How can a small binding domain grip a surface where greasy side chains, polar groups and charges sit side by side? It has to cover the nonpolar parts without stranding the polar ones away from water. That is the problem posed by this patch of helices and loops on 8-oxo-dGTP diphosphatase from Maricaulis, and the binder is a nanobody. Every structure and outcome here is a computer prediction of the interface, and none is a laboratory measurement.

Target sequence: MELSETIEAIPQFGVCEAGTPYSVRPCAFGIAVNDGGHIALVRIARETYVNWDLPGGMIDPGESEAEALAREFCEETGWTVTPGALVARAEQFTITRTGERRRNQCGFFLCELGAMNGGKIEDDHELVWLDPHEALTRLRHPAAAWAVTQWLRMGRVCGSP

Starting nanobody: QVKLQESGGGLVQPGGSLRLSCASSVPISIFVLMGWYRQAPGKQRELVAGITDDGNTYYADSVKGRFTISRDDAKNTVFLQMNSLTTEDTAVYYCNAFRIIPYYQDFYWGQGTQVTVSS

The two are predicted to dock like this:
Amino acid sequence: MELSETIEAIPQFGVCEAGTPYSVRPCAFGIAVNDGGHIALVRIARETYVNWDLPGGMIDPGESEAEALAREFCEETGWTVTPGALVARAEQFTITRTGERRRNQCGFFLCELGAMNGGKIEDDHELVWLDPHEALTRLRHPAAAWAVTQWLRMGRVCGSP
Amino acid sequence: QVKLQESGGGLVQPGGSLRLSCASSVPISIFVLMGWYRQAPGKQRELVAGITDDGNTYYADSVKGRFTISRDDAKNTVFLQMNSLTTEDTAVYYCNAFRIIPYYQDFYWGQGTQVTVSS
């Protein structure tokens, strides 16, 4: 439903080729902060390359954004989380290695870190805690990097003199 | 071509103050984030302070309450006021800016300015 269109448009990132069909994928990603002020990234190492993403992924049919995010976070890292406030929404256009064109409609949420529960199933995903400004140099997708900047804008520093 | 030029470094006694400036060759409003990193000899570069285009700030725990980042969009300049300096603040300080637009993101770095705190 396009009622989510407001006076301010949701930003779009990546290349969208005119006249080309894109698979729409609703997604949820998390910004989880540890006691040291570092955020969780997943480092995805494959044969010859490495990618860095926020934990999260596609929302399965019947899932809420929070349910999908908690599930994906655990599958990728082995940690439980409690998704909280929405930080930002953005769309990310991507092309997979097999040529599939995707329009990822992403929600980015604060996450409270829970406990390790052994639920990790993504062997090629490594949880890495990085300072958020360093994370911006690593994140693969502009939509995720932009969401981290929106989180930083929310005034995480006490405003006293 | 984006260029960032730091100035204001130098030698100062413990307890003293310095103000660093980072002048940008382009309007700083195009950067969603600007900031300061530092690197001491034999150590990895670390983030010190950051400021968003709408004025929100971030500080490393080691400098909170002593350092203040600010921006002056009319002068295309970001500042770092450093007070109550200790020898542990001795490092090369680098200005950094982050730009993100559709299908493009990049960081820009200055050349650095030396800050030395010693008696």

Residues are numbered sequentially along each chain, not by an antibody scheme. Each candidate carries one or more swaps in the nanobody and is compared with the reference, the best design so far. The first reference is the starting nanobody, which cannot be placed on the target with confidence.

Q: What does V32->N in CDR1 do?

A: The candidate is expected to be a much stronger binder and becomes the reference. It now has a well-defined pose, with N32 resting against the target's T149. That modest contact hardly explains the gain; asparagine may also favor a useful loop shape.

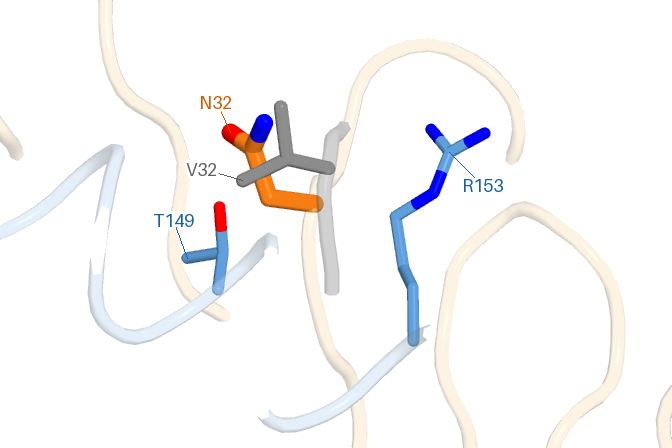
V32->N near target T149 and R153, with the old side chain in gray, the new one in orange and target residues in blue. Dashes in these pictures mark polar contacts in a single prediction; only those that persist from model to model count as bonds in the text.

Q: How do L33->I in CDR1, Y58->R in CDR2 and F107->H in CDR3 fare together?

A: A weaker binder is expected, so the reference stays. I33 keeps leucine's contacts with target H133 and L136 but loses T149 and L152. Y58 lay against target H133 and L152 and hydrogen-bonded to H133; R58 instead forms a salt bridge with D131, bonds to the G37 backbone and touches P132. H107 keeps the contact with target T137 and adds a bond to the L136 backbone, while the binder's Y37 leaves H133. The new polar links apparently fail to repay the lost packing, though no single swap can be blamed.

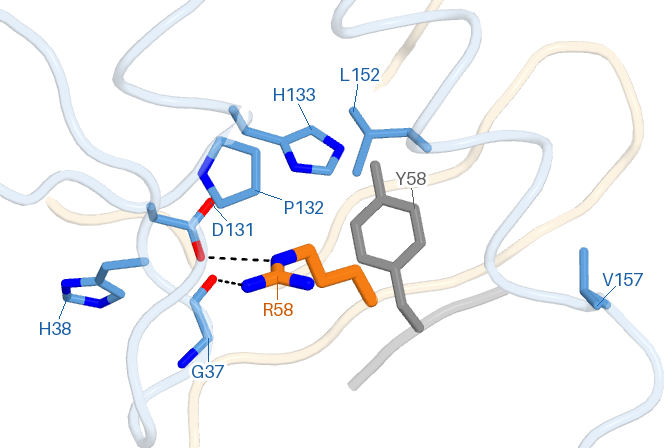
Y58->R among target residues including G37, D131, P132, H133 and L152.

Q: What if Y58->R comes with L33->M and the CDR2 swap D53->I?

A: This should be a much weaker binder, by the prediction, and is dropped. No reliable pose emerges. Isoleucine cannot reproduce D53's salt bridge with target R153, and the residues covering H133 and L152 change too, so the causes cannot be separated.

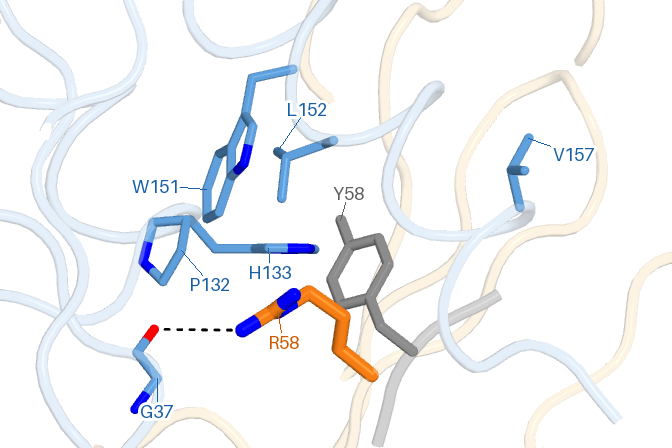
Y58->R with target P132, H133, W151 and L152 among the residues drawn.

Q: What comes of L33->V alone?

A: The new design is expected to be a far stronger binder and takes over as the reference. L33 reached target H133, L136, T149 and L152, whereas V33 touches only H133, and the binder's framework L47 gains a contact with target P132. Perhaps the shorter side chain lets the whole nanobody settle more comfortably.

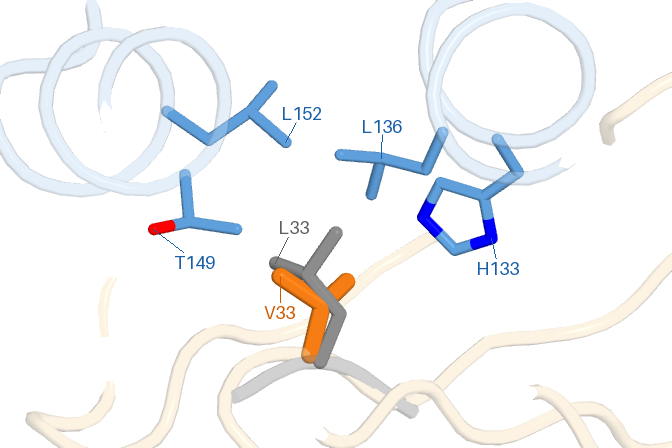
L33->V beside target H133, L136, T149 and L152.

Q: How does a candidate with Y58->V and the CDR3 swaps F98->L and F107->M compare?

A: It is expected to be a much weaker binder and is set aside. Its placement becomes uncertain. Three rings go at once: Y58 from target H133 and L152, F98 from H133, L136 and T137, and F107 from T137. Their separate costs are unknown.

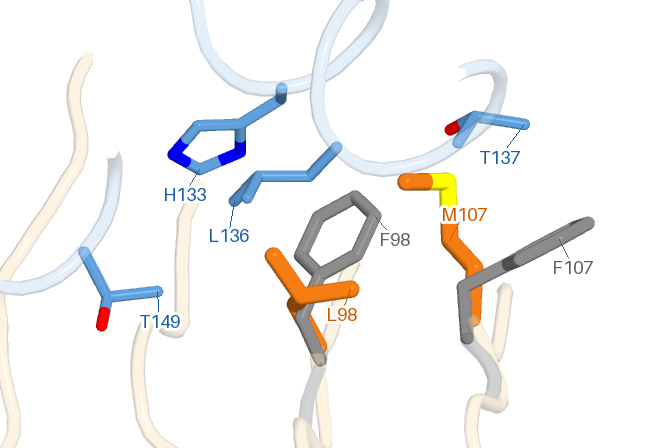
F98->L and F107->M overlaid on the reference's pose, near target H133, L136, T137 and T149.

Q: What is the effect of P102->V in CDR3?

A: Expected binding is essentially unchanged, and the reference keeps its proline. Both residues make a backbone-to-backbone hydrogen bond with target G14. Valine adds a contact with F13, evidently worth little by itself.

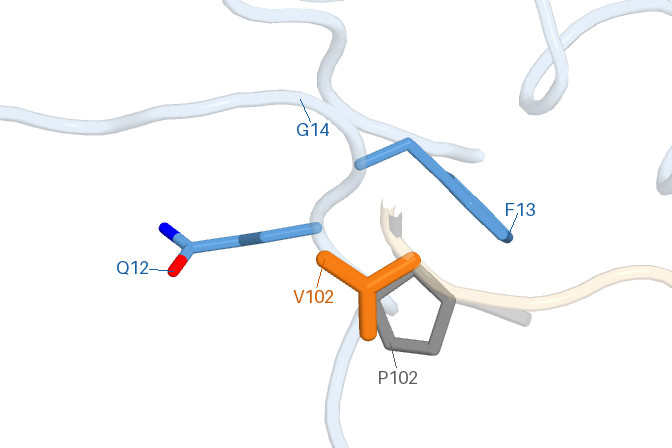
P102->V next to target Q12, F13 and G14.

Q: What does adding a hydroxyl through F98->Y do?

A: The result is expected to be a far weaker binder, so F98 stays. Phenylalanine lay against target H133, L136 and T137; tyrosine keeps only L136 and shifts toward T149. The binder's Y37, L47 and I100 also lose their packing against target D131, P132 and A145, respectively. This spot probably lacks either the room or a partner for the hydroxyl.

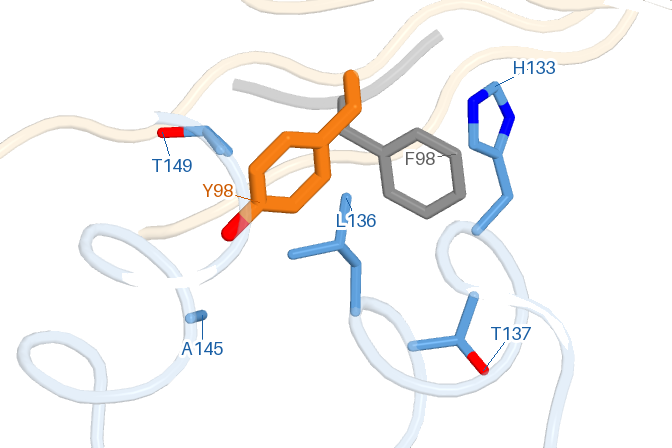
F98->Y amid target H133, L136, T137, A145 and T149.

Q: And trimming a side chain with F107->A?

A: The candidate is expected to bind about as well as the reference, which is retained. F107 lay against target T137, and alanine only grazes it. That ring seems to contribute little.

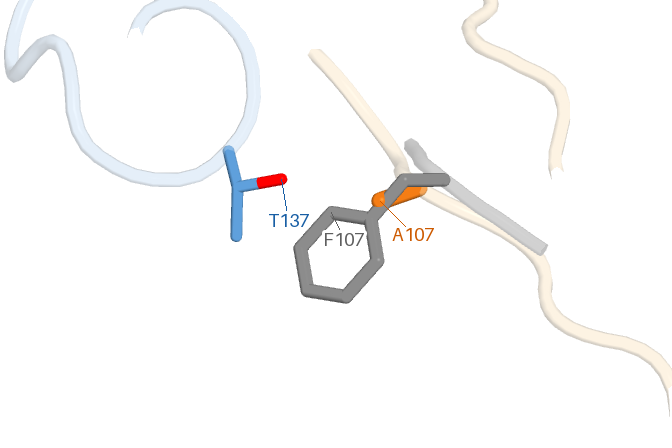
F107->A beside target T137.

Q: What follows from D53->Y, Y58->F and F107->Y?

A: A much weaker binder is expected, and none of the swaps is kept. The model finds no convincing pose. The candidate lacks both the charge that paired with target R153 and the hydroxyl of Y58, the likely source of its bond to H133. Either loss could matter, as could the new hydroxyl at 107.

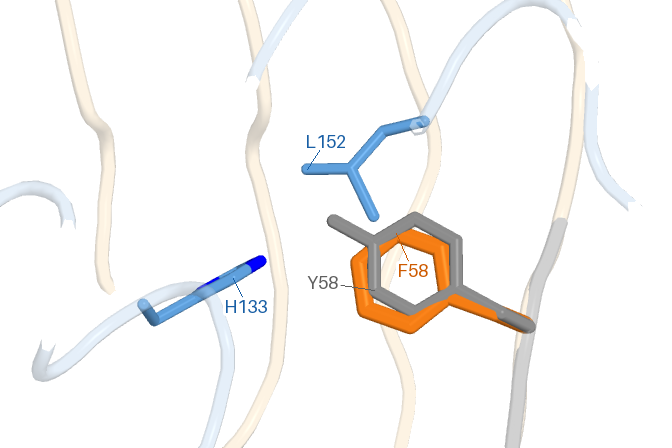
Y58->F overlaid on the reference's pose, with target H133 and L152.

Q: How about V33->L with Y103->E and Q105->L in CDR3?

A: Together they are expected to make a far weaker binder, and the reference stands. L33 adds target L136 to its H133 contact. Y103 covered target G14 and V15, but glutamate keeps only V15. L105 trades glutamine's hydrogen bond to the target's L139 backbone for packing on P142 and A145. The binder's N32, Y37 and L47 lose contacts too. Restoring leucine reverses an earlier gain, so the CDR3 swaps need not be the cause.

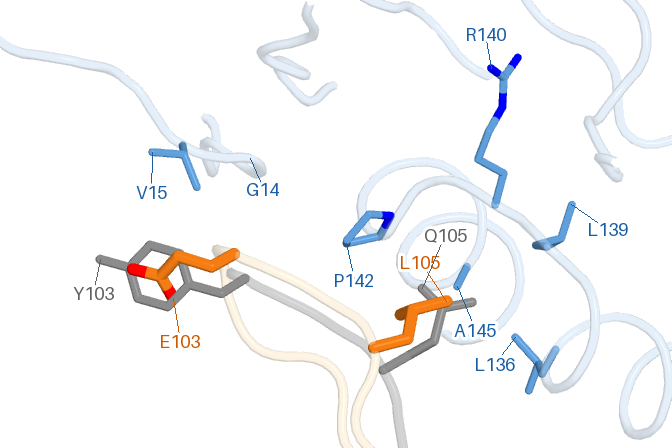
Q105->L and Y103->E near target G14, V15, L139, P142 and A145.

Q: What happens with Y58->I on its own?

A: The prediction is for a much weaker binder, so tyrosine remains. Isoleucine only brushes target H133, losing the hydrogen bond and the L152 contact. The framework suffers as well: R45 loses its salt bridge with target E134, and Y37 and L47 their packing on D131 and P132. Y58 seems to steady this whole side of the interface.

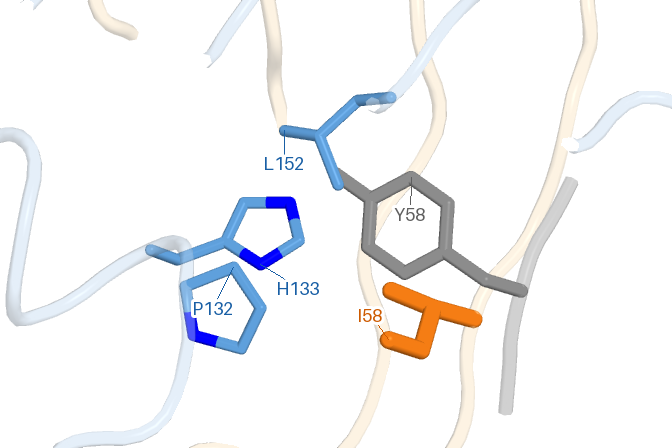
Y58->I beside target P132, H133 and L152.

Q: What do F98->I, I101->L and P102->V do together in CDR3?

A: This candidate is expected to be a stronger binder and becomes the reference, with all three swaps. I98 preserves the contacts with target H133, L136 and T137. L101, like isoleucine before it, only skims F13 and P142. V102 keeps the backbone bond to G14 and adds F13, while the binder's Q105 gains a contact with target A145. P102->V was neutral alone, so a better fit at 98 is plausible, but no swap can claim the credit.

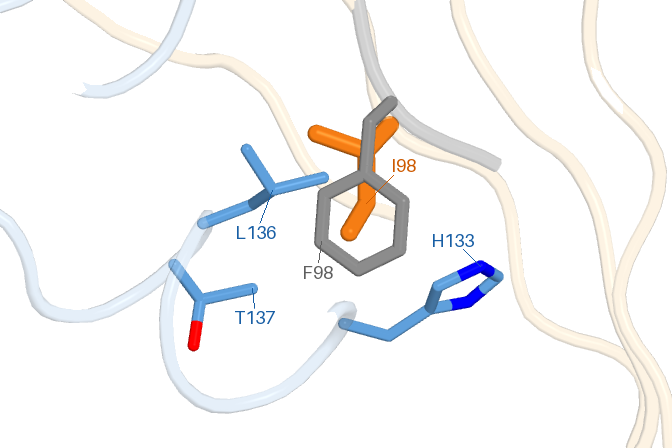
F98->I against target H133, L136 and T137.

Q: Where does V102->Y lead?

A: It is expected to be neither a stronger nor a weaker binder, and valine stays. Tyrosine lies against target G14 instead of F13, and the backbone bond to G14 survives. Proline, valine and tyrosine all make that bond, which may be why the side chain matters so little.

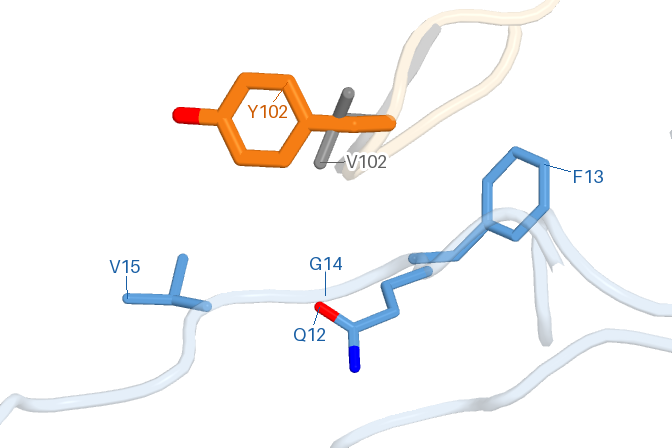
V102->Y along target Q12, F13, G14 and V15.

Q: How does G35->A in CDR1 fare alongside Y58->N and I98->L?

A: A far weaker binder is expected, leaving the reference in place. A35, like glycine, hardly reaches target H133. N58 gives up tyrosine's bond and packing, and L98 keeps L136 but loses H133 and T137. The binder's V33 moves from target L136, which it touches in the reference, to T149, and Y37 loses its hydrogen bond and packing with D131. The loosened hold on H133 is a likely cause, though the swaps are not separated.

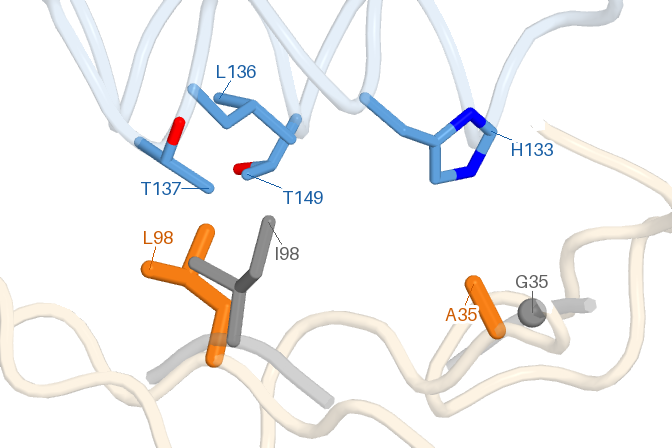
I98->L and G35->A near target H133, L136, T137 and T149.

Q: What does I98->T change?

A: The candidate is expected to be a much weaker binder and is discarded. It can no longer be positioned reliably. Threonine is branched like isoleucine but smaller and polar, so it probably covers target H133, L136 and T137 poorly. As with tyrosine, a hydroxyl-bearing residue seems unsuited to this spot.

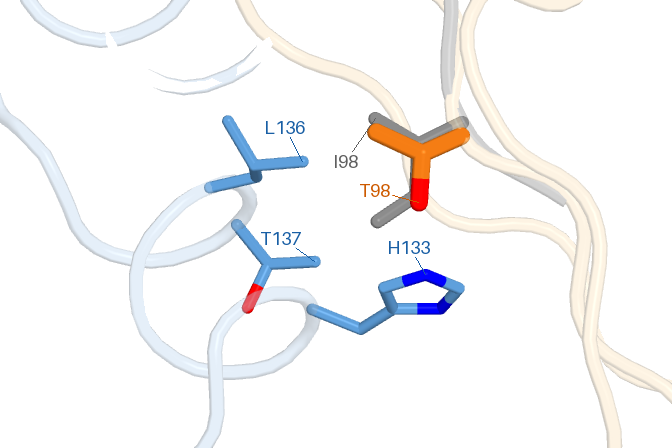
I98->T overlaid on the reference's pose, with target H133, L136 and T137.

Q: What about L101->V?

A: Predicted binding stays about level, and leucine is kept. Both side chains make only glancing contact with target F13 and P142, so shortening this one presumably removes nothing important.

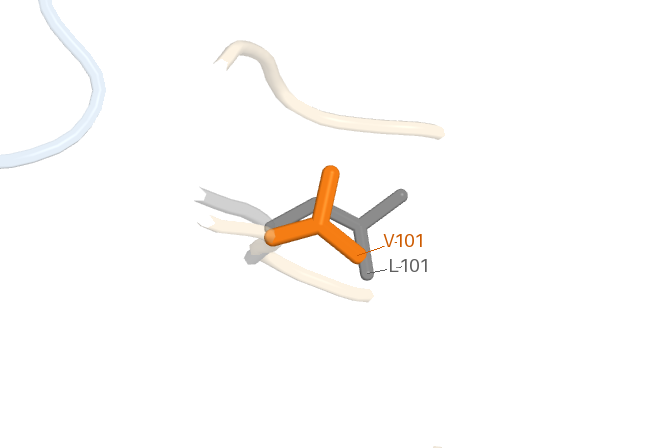
L101->V, with no target residue close enough to be drawn.

Q: How does Y58->S compare with the reference?

A: Here the expectation is a far weaker binder, so the swap is rejected. Serine scarcely meets target H133 and loses L152. The binder's R45 also loses its salt bridge with target E134, N96 its hydrogen bond to H133, and I98 its contact with T137. A hydroxyl apparently cannot do tyrosine's job without the ring's reach and surface.

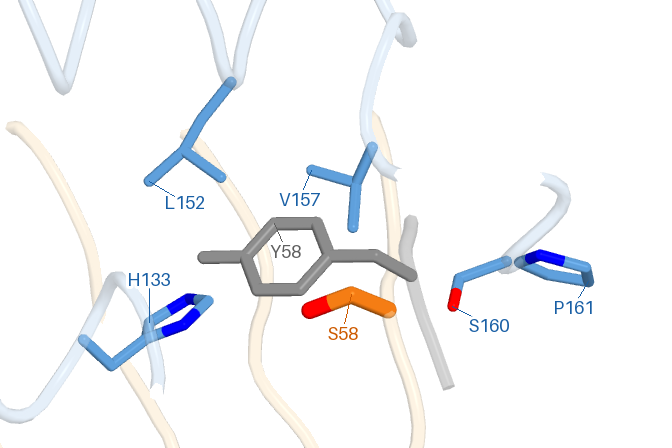
Y58->S with target H133, L152 and V157 among the residues drawn.

The best design overall carries V32->N, L33->V, F98->I, I101->L and P102->V. It has a confidently modelled interface and is expected to be a much stronger binder than the starting nanobody.

Final nanobody: QVKLQESGGGLVQPGGSLRLSCASSVPISIFNVMGWYRQAPGKQRELVAGITDDGNTYYADSVKGRFTISRDDAKNTVFLQMNSLTTEDTAVYYCNAIRILVYYQDFYWGQGTQVTVSS

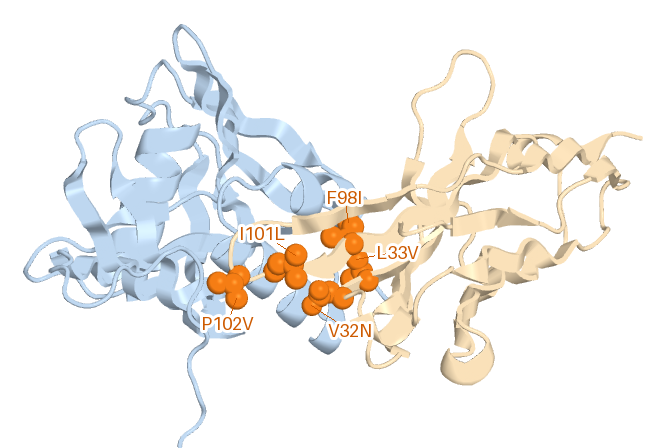
The final complex, with the target in pale blue, the binder in pale orange and side chains that differ from the start as orange spheres.

The predictions favor a binder built around target H133 and its neighbors L136, T137 and L152. At binder position 58 they favor tyrosine, which supplies both packing and a hydrogen bond; every candidate that replaces it fares worse. Position 98 suits a nonpolar isoleucine or phenylalanine. In CDR1, asparagine is preferred to valine at 32, beside target T149, and compact valine to leucine at 33.

Around this center, the model pairs the binder's D53 and D54 with target R153, R45 with E134, Y37 with D131, and N96 with H133. The binder's I100 covers target P142, A145, W146 and T149, Y103 covers G14 and V15, and Q105 bonds to the L136 and L139 backbone. These look worth preserving, although none is tested alone. Positions 101, 102 and 107 tolerate the single swaps tried. The predictions argue against tyrosine or threonine at 98, against giving up the tyrosine at 58, and against assuming that more contacts from one side chain make a better interface.